The target was a bacterial protein of the RidA family. Its binding site spanned helices and neighbouring loops, where charged side chains lay among small hydrophobic patches. All structures and binding effects described here were computed, not measured.

Target sequence: MDREIIIPDEMREIVSRAGYAPAVKVGDTIYVVGQVGRTKDLKIIHDPSEQFRAMWDNLRIVLEAAHCTFDDIVEMTSYHVEMSKHMDVFRTVKNEVFPKGTYAWTRIGVSELAHPGLLAEVKCVAVKR

Starting sequence of the 75-residue minibinder: QDVFSKEEMRKKYKFYRKKYGFSPVTAFNAAARTLLKAAIKAGLPVDKAALKKFYEENKDILDSYVKAEIEKLLQ

Here is the predicted structure of the unmutated complex.
Amino acid sequence: MDREIIIPDEMREIVSRAGYAPAVKVGDTIYVVGQVGRTKDLKIIHDPSEQFRAMWDNLRIVLEAAHCTFDDIVEMTSYHVEMSKHMDVFRTVKNEVFPKGTYAWTRIGVSELAHPGLLAEVKCVAVKR
Amino acid sequence: QDVFSKEEMRKKYKFYRKKYGFSPVTAFNAAARTLLKAAIKAGLPVDKAALKKFYEENKDILDSYVKAEIEKLLQ
Repeated sequence: MDREIIIPDEMREIVSRAGYAPAVKVGDTIYVVGQVGRTKDLKIIHDPSEQFRAMWDNLRIVLEAAHCTFDDIVEMTSYHVEMSKHMDVFRTVKNEVFPKGTYAWTRIGVSELAHPGLLAEVKCVAVKR
Repeated sequence: QDVFSKEEMRKKYKFYRKKYGFSPVTAFNAAARTLLKAAIKAGLPVDKAALKKFYEENKDILDSYVKAEIEKLLQ
């Protein structure tokens, strides 16, 4: 089964430089690369609540380019810097934007992410229905 | 009180679009959340007809928090 590369319009320049895809679709399954709370100009948002909103916004942008929504997520892994300190805010923001549902969610504490100031990163698998 | 007046929604939406670069849906919900929290803090009577109209016009793009808080205010 062939792979389809999913690139949102607002991410094309980043993808052309980095050589990776924001998502890959195989059949009805979409594998989404980890998304972080940065602007499209790659600036880090330092307020944790707004950083997490930007992270979810970036995830939504990738999913919509694959014609999916948050409801289509079946598995999600999130990586957290200083998890015990920030998880309450992270969960609050997630509960604001996610519809009610059940999915496999793994949360991992890490010492750092790719850029200073990043507090969370989320990758997921979605299935278009 | 009209919680989601067109003027205040435009102002807050523009703020979130400019400062954080949020997508239209995310900026819209951030604006709505800000105005909801301000209205709840103020404790003033809300215009339920206007609130219901806003909800029905936008329910497809409203996030869980905004929907839940609007439903409480309509009770």

Initially, binder Y20 and F22 rested against target I45, E50, R53 and A54, while binder S23 and T26 hydrogen-bonded to target D57. Binder R33, D63, S64 and Y65 gathered around target E96. Each design was made by substitution in the reference, the best binder so far, and was compared with it. The starting sequence was the first reference.

The first design changed Y to N at position 20, in helix 1, where the tyrosine had lain against target I45 and E50. This was predicted to be strongly deleterious. No reliable binding mode emerged, perhaps because the short, polar asparagine could not cover the surface beneath the ring.

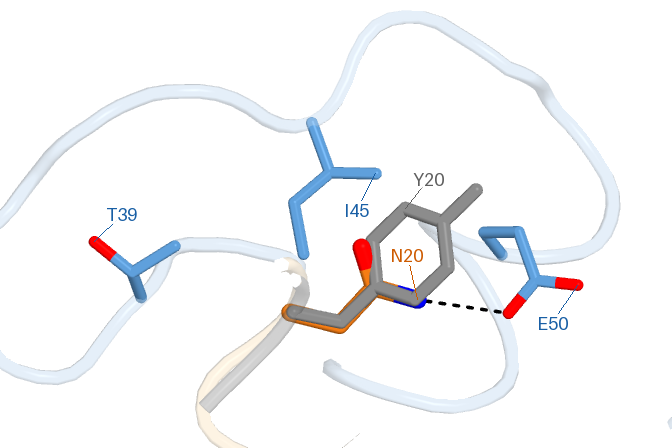
Y to N at position 20 beside target T39, I45 and E50, with the old side chain in gray, the new in orange and target residues in blue. In every panel, a dashed line is a polar contact in that particular model; the discussion ignores those that don't recur across predictions.

The next design combined R to E at position 33 with D to K at position 63. In helix 2, R33 had touched target R53 and formed a salt bridge with target E96, which loop residue D63 also contacted. A large loss was predicted. The binder could not be placed with confidence; repulsion between E33 and target E96 was plausible, but the two charge reversals could not be separated.

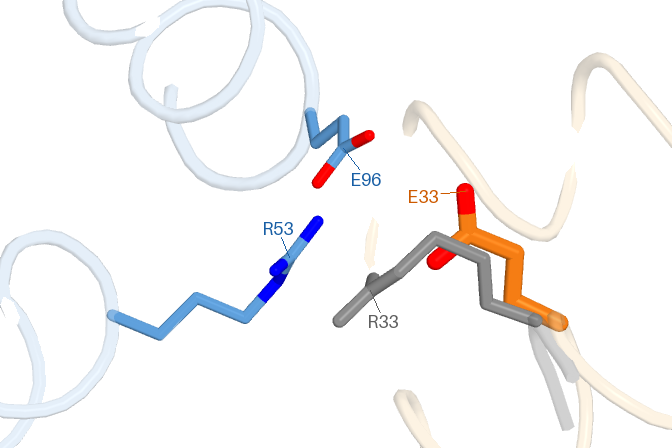
R to E at position 33, superimposed on the earlier pose, with target R53 and E96.

Changing F to Y at position 15 altered a helix 1 residue with no persistent target contact. The substitution was predicted to be neutral and was not retained. Tyrosine made no lasting contact either, so its hydroxyl probably added nothing to the interface.

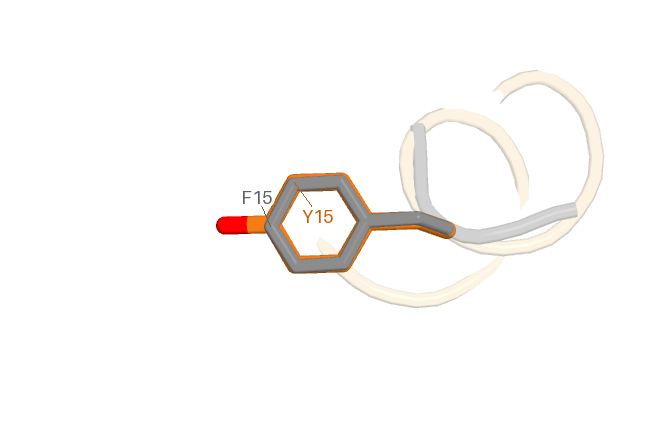
F to Y at position 15, with no target residue near enough to draw.

At the start of helix 4, S was changed to P at position 64. The serine had hydrogen-bonded to the backbones of target E96 and F98. Proline was predicted to be beneficial, and this design became the reference. P64 gave up those bonds and rested on target V97, while binder D63 shifted from target E96 to V97 and gained a salt bridge with target R60. The nonpolar ring probably suited the valine, and its restricted backbone may have steadied the first turn of the helix.

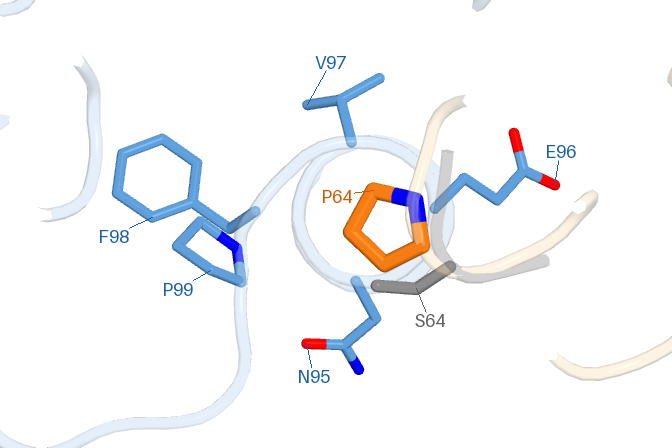
S to P at position 64, facing target N95 through P99.

P to H at position 64 was then paired with Y to N at position 65. The proline had contacted target V97, and the tyrosine had lain against target E96, sharing a backbone hydrogen bond with it. The pair was predicted to be harmful. H64 took over that bond and touched target P99, while N65 kept only the packing. Binder K37 lost its salt bridge to target E96, and binder R33 its packing against target R53, suggesting that the disturbance reached helix 2.

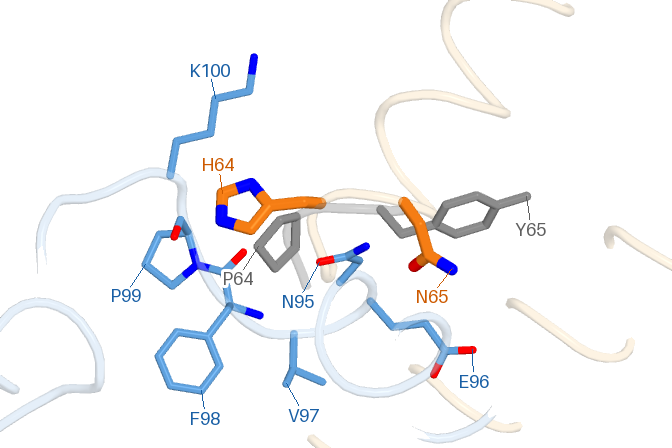
P to H at position 64 and Y to N at position 65, with target N95 through K100.

Another design carried T to W at position 26 and R to H at position 33, both in helix 2. T26 had hydrogen-bonded to target D57 and R60, and R33 had contacted target R53 and E96. The predicted loss was large, with no dependable pose. Tryptophan may have been too bulky for the threonine's polar niche, although histidine could also have contributed.

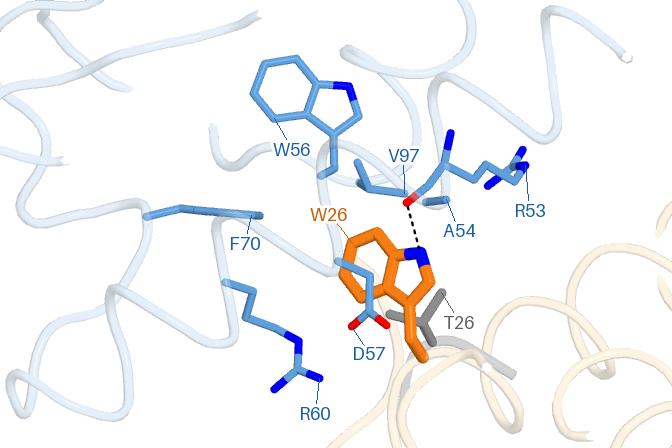
T to W at position 26, among target residues including R53, W56, D57 and R60.

S to T at position 23 added a methyl group to a loop residue that had hydrogen-bonded to target D57 through both backbone and side chain. It was predicted to be deleterious. Threonine preserved the bonds and added packing against target D57 and I61, so the contacts did not explain the loss; its branching may have strained the turn into helix 2.

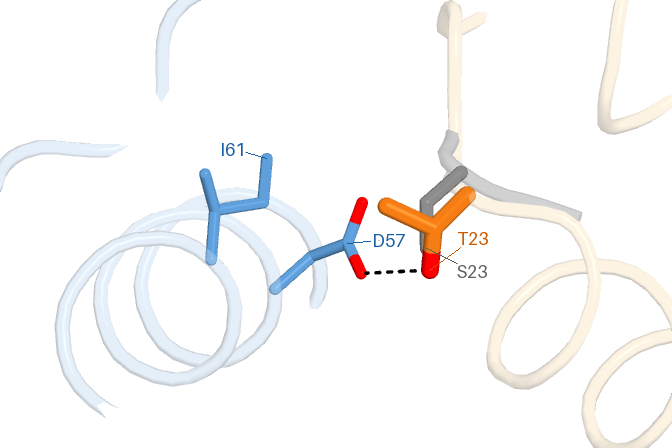
S to T at position 23, beside target D57 and I61.

Y was next changed to W at position 65, where tyrosine had packed against target E96 and bonded to its backbone. Predicted to be harmless but without benefit, the design did not replace the reference. Tryptophan reproduced the same contacts, suggesting that either ring could serve.

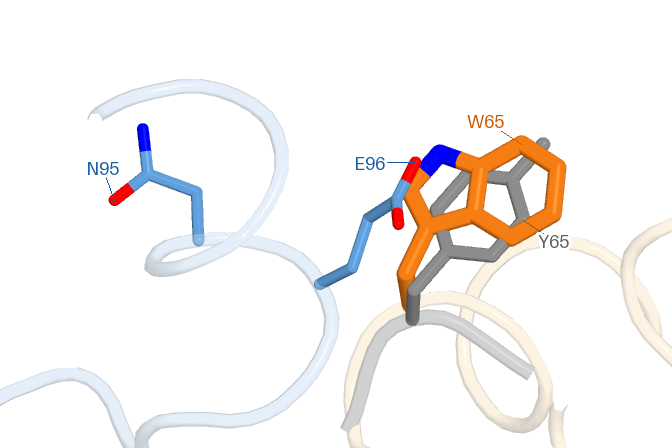
Y to W at position 65, with target N95 and E96.

F to E at position 22 came with R to K at position 33. The loop phenylalanine had covered target R53 and A54, and the arginine had paired with target E96. Together the substitutions were predicted to be very harmful, and the binder's placement became uncertain. Since lysine preserved the charge, removal of the hydrophobic ring was the more plausible cause, though it was not tested alone.

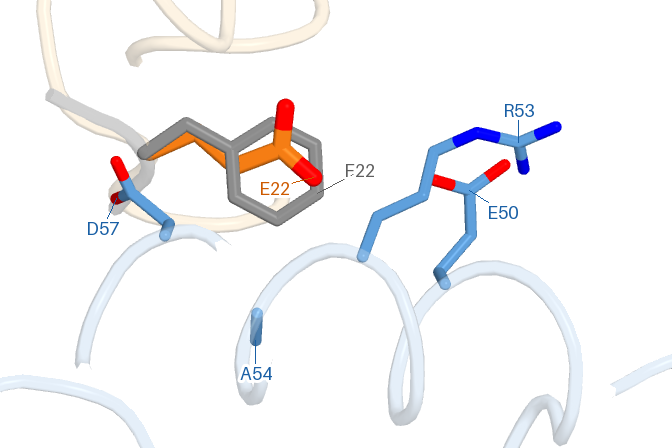
F to E at position 22, overlaid on the earlier pose, with target E50, R53, A54 and D57.

R to E at position 33 recurred, now with P to V at position 64. R33 had lain against target R53 and E96, and P64 against target V97. The result was a large predicted loss. E33 formed a salt bridge with target R53 but sat close to the acidic target E96, while V64 touched target V97 and P99. One repulsion had apparently been exchanged for another, and losing proline's rigidity may have added a cost.

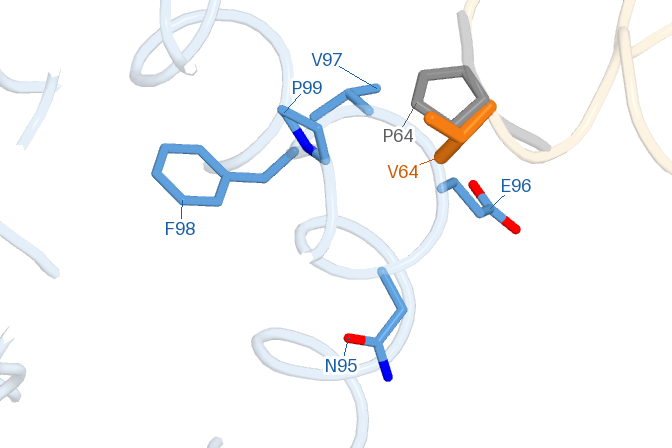
P to V at position 64, alongside target N95 through P99.

A further design joined F to Y at position 15 with E to Q at position 69, in helix 4. Neither original residue had consistently touched the target. The combination was predicted to be neutral and was set aside. Both replacements likewise lacked a stable partner on the target, which probably explained the indifference.

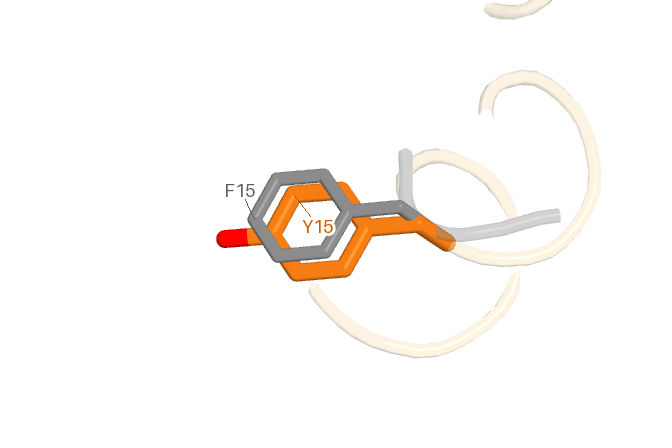
F to Y at position 15, with no target residue within drawing distance.

Y to E at position 20 replaced the ring that had rested on target I45 and E50. This was predicted to be severely deleterious, and no trustworthy complex was obtained. A carboxylate was probably a poor partner for the hydrophobic isoleucine and may have been repelled by the target's glutamate.

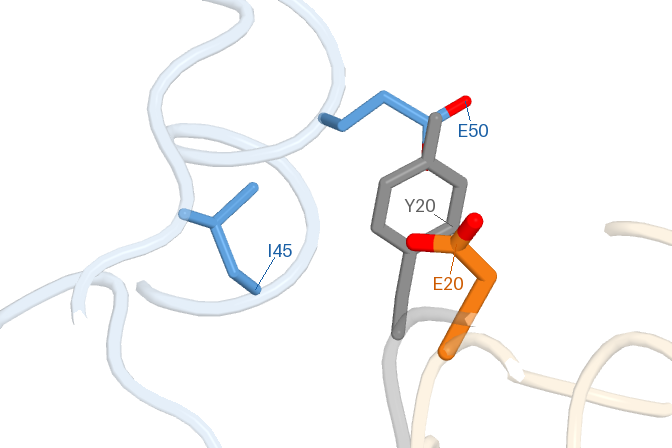
Y to E at position 20, next to target I45 and E50.

In helix 2, V to L at position 25 accompanied R to L at position 33. V25 had only grazed target R60, while R33 had formed its salt bridge to target E96 close to the positive target R53. The pair was predicted to be helpful and was carried into the reference. L25 now lay against target R60 and L33 against target E96, and binder K37 was no longer near target R53. Longer reach at position 25 and relief of repulsion at position 33 could each have helped, since leucine can pack along the aliphatic stems of charged residues.

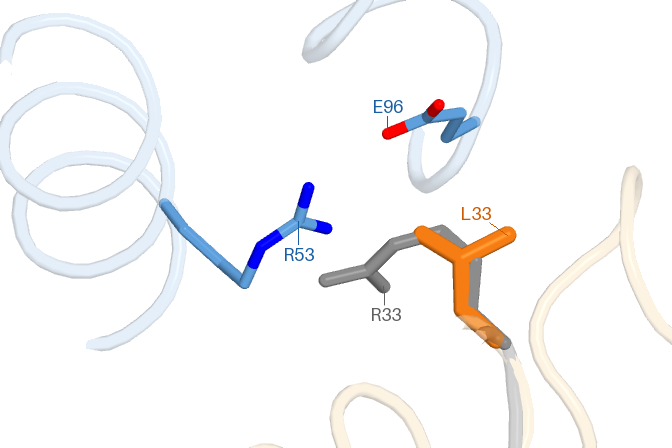
R to L at position 33, with target R53 and E96.

Y to P at position 20 followed, again at the residue covering target I45 and E50. A large predicted loss resulted. The binder adopted a different pose, in which P20 merely brushed target V89. As with asparagine and glutamate, the missing aromatic surface was a likely cause, and proline may also have distorted helix 1.

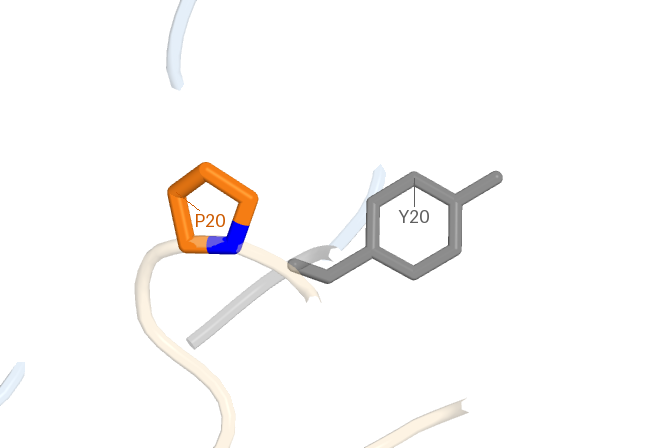
Y to P at position 20, with the old binder superimposed on the new pose and no target residue close enough to draw.

D to E at position 63 was combined with Y to W at position 65. D63 had touched target V97 and formed a salt bridge with target R60, while Y65 had engaged target E96. This design brought a predicted gain and became the reference. E63 kept the packing but not the salt bridge, W65 retained the tyrosine's contacts, and binder S23 acquired a hydrogen bond to target R60. Tryptophan alone had been neutral in an earlier reference, so the gain may have depended on the longer glutamate or on the combined setting.

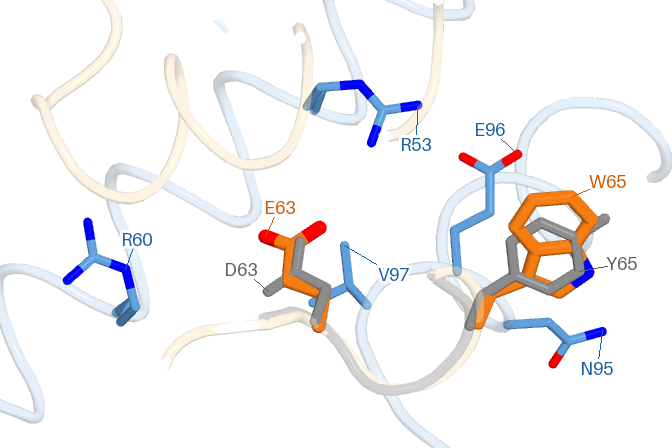
D to E at position 63 and Y to W at position 65, with target R53, R60, N95, E96 and V97.

Next came F to Y at position 22 with L to R at position 33. F22 had rested on target R53 and A54, and L33 on target E96. The design was predicted to be highly deleterious, despite new polar contacts. Y22 hydrogen-bonded to target E50, R33 regained its salt bridge to target E96, and binder E63 paired with target R53. The cost of burying a hydroxyl, or renewed repulsion between binder R33 and target R53, may have outweighed these additions.

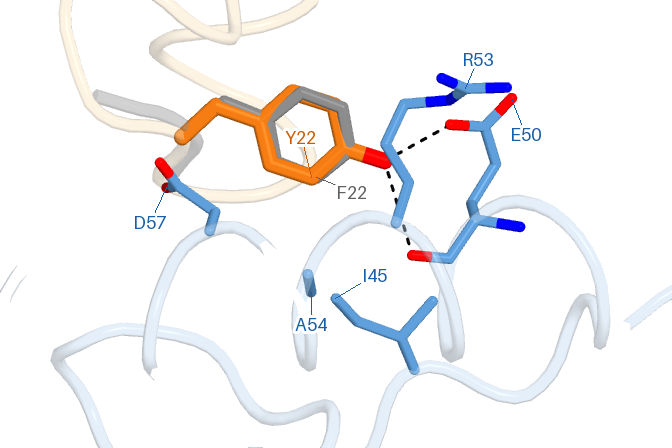
F to Y at position 22, among target I45, E50, R53, A54 and D57.

S to Q at position 23 was made together with L to Y at position 33. The serine had hydrogen-bonded to target D57 and R60, and the leucine had contacted target E96. These substitutions were predicted to be very harmful, leaving the binding mode unresolved. Both side chains had grown, and either could have crowded the interface.

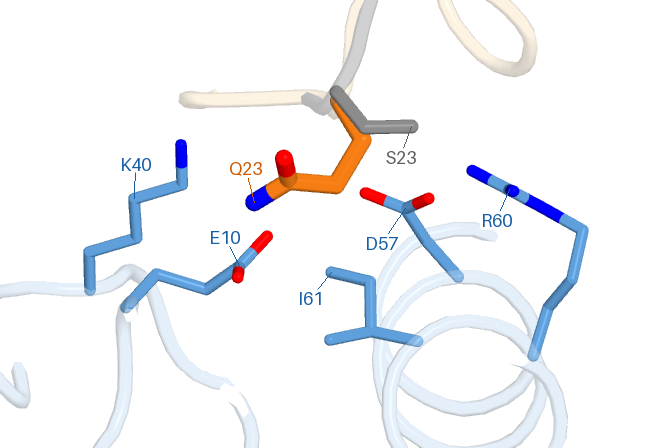
S to Q at position 23, placed on the earlier pose, with target E10, K40, D57, R60 and I61.

Y to F at position 16 and A to L at position 30 altered residues in helices 1 and 2 that had lightly touched target E50 and R53, respectively. The predicted loss was large, and no convincing pose remained. Leucine may have needed more room than alanine had left, although a role for the lost hydroxyl could not be excluded.

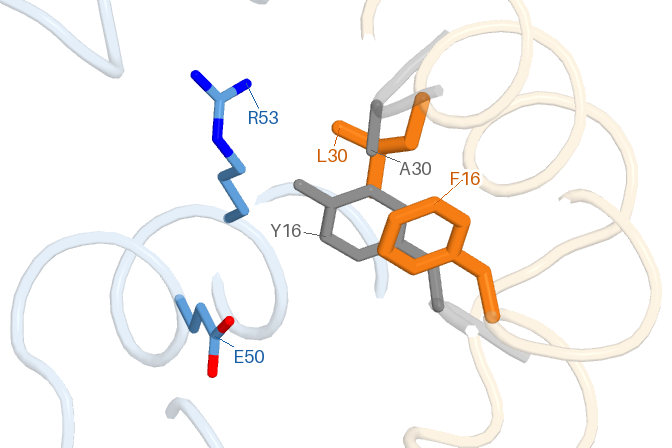
A to L at position 30 and Y to F at position 16, with target E50 and R53.

In helix 3, A was changed to E at position 49, which had made no sustained target contact. The substitution was predicted to be neutral, and the reference stood. Glutamate also stayed out of the interface, presumably leaving its charge to the solvent.

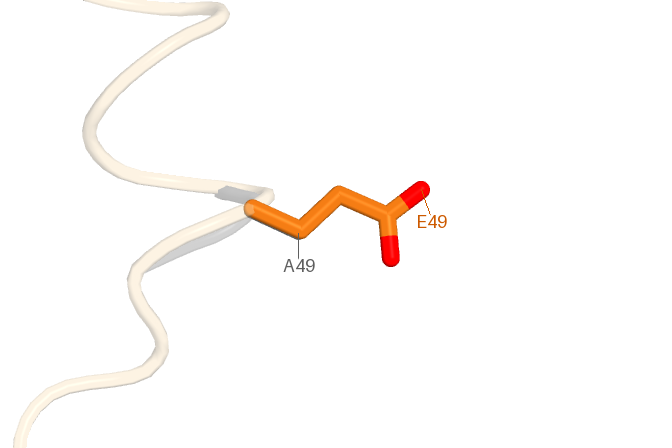
A to E at position 49, with no target residue near enough to show.

The best design overall therefore carried V to L at position 25, R to L at position 33, D to E at position 63, S to P at position 64 and Y to W at position 65. It showed a large predicted gain over the start, with a confidently modelled interface.

Final sequence: QDVFSKEEMRKKYKFYRKKYGFSPLTAFNAAALTLLKAAIKAGLPVDKAALKKFYEENKDILEPWVKAEIEKLLQ

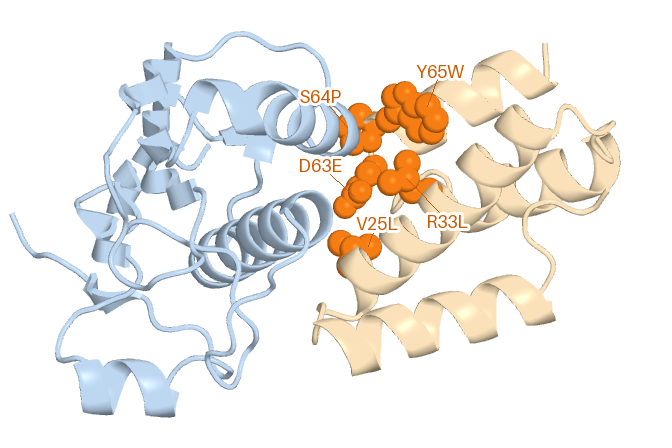
The final complex, with the target in pale blue, the binder in pale orange and side chains that differ from the start as orange spheres.

Taken together, the predictions favoured an aromatic pair on the binder, with Y20 over target I45 and E50 and F22 over target R53 and A54. Beside these they favoured small hydroxyl-bearing residues, S23 and T26, hydrogen-bonded to target D57. Leucines at positions 25 and 33, supported only as a pair, lay against target R60 and E96, while binder K37 supplied a salt bridge to the latter. Around the start of helix 4, the preferred arrangement placed E63 and a rigid P64 against target V97, followed by an aromatic residue whose backbone bonded to that of target E96.

The predictions argued most directly against giving up the ring at position 20 or enlarging S23, even by a methyl group. Less certainly, because the evidence came from paired substitutions, they disfavoured added polarity at position 22, bulk at positions 26 and 30, replacement of P64, and either charge or a ring at position 33, which lay between oppositely charged target residues. Substitutions away from the interface made little difference. At this highly charged site, predicted binding appeared to depend more on well-fitting side chains than on additional salt bridges or hydrogen bonds.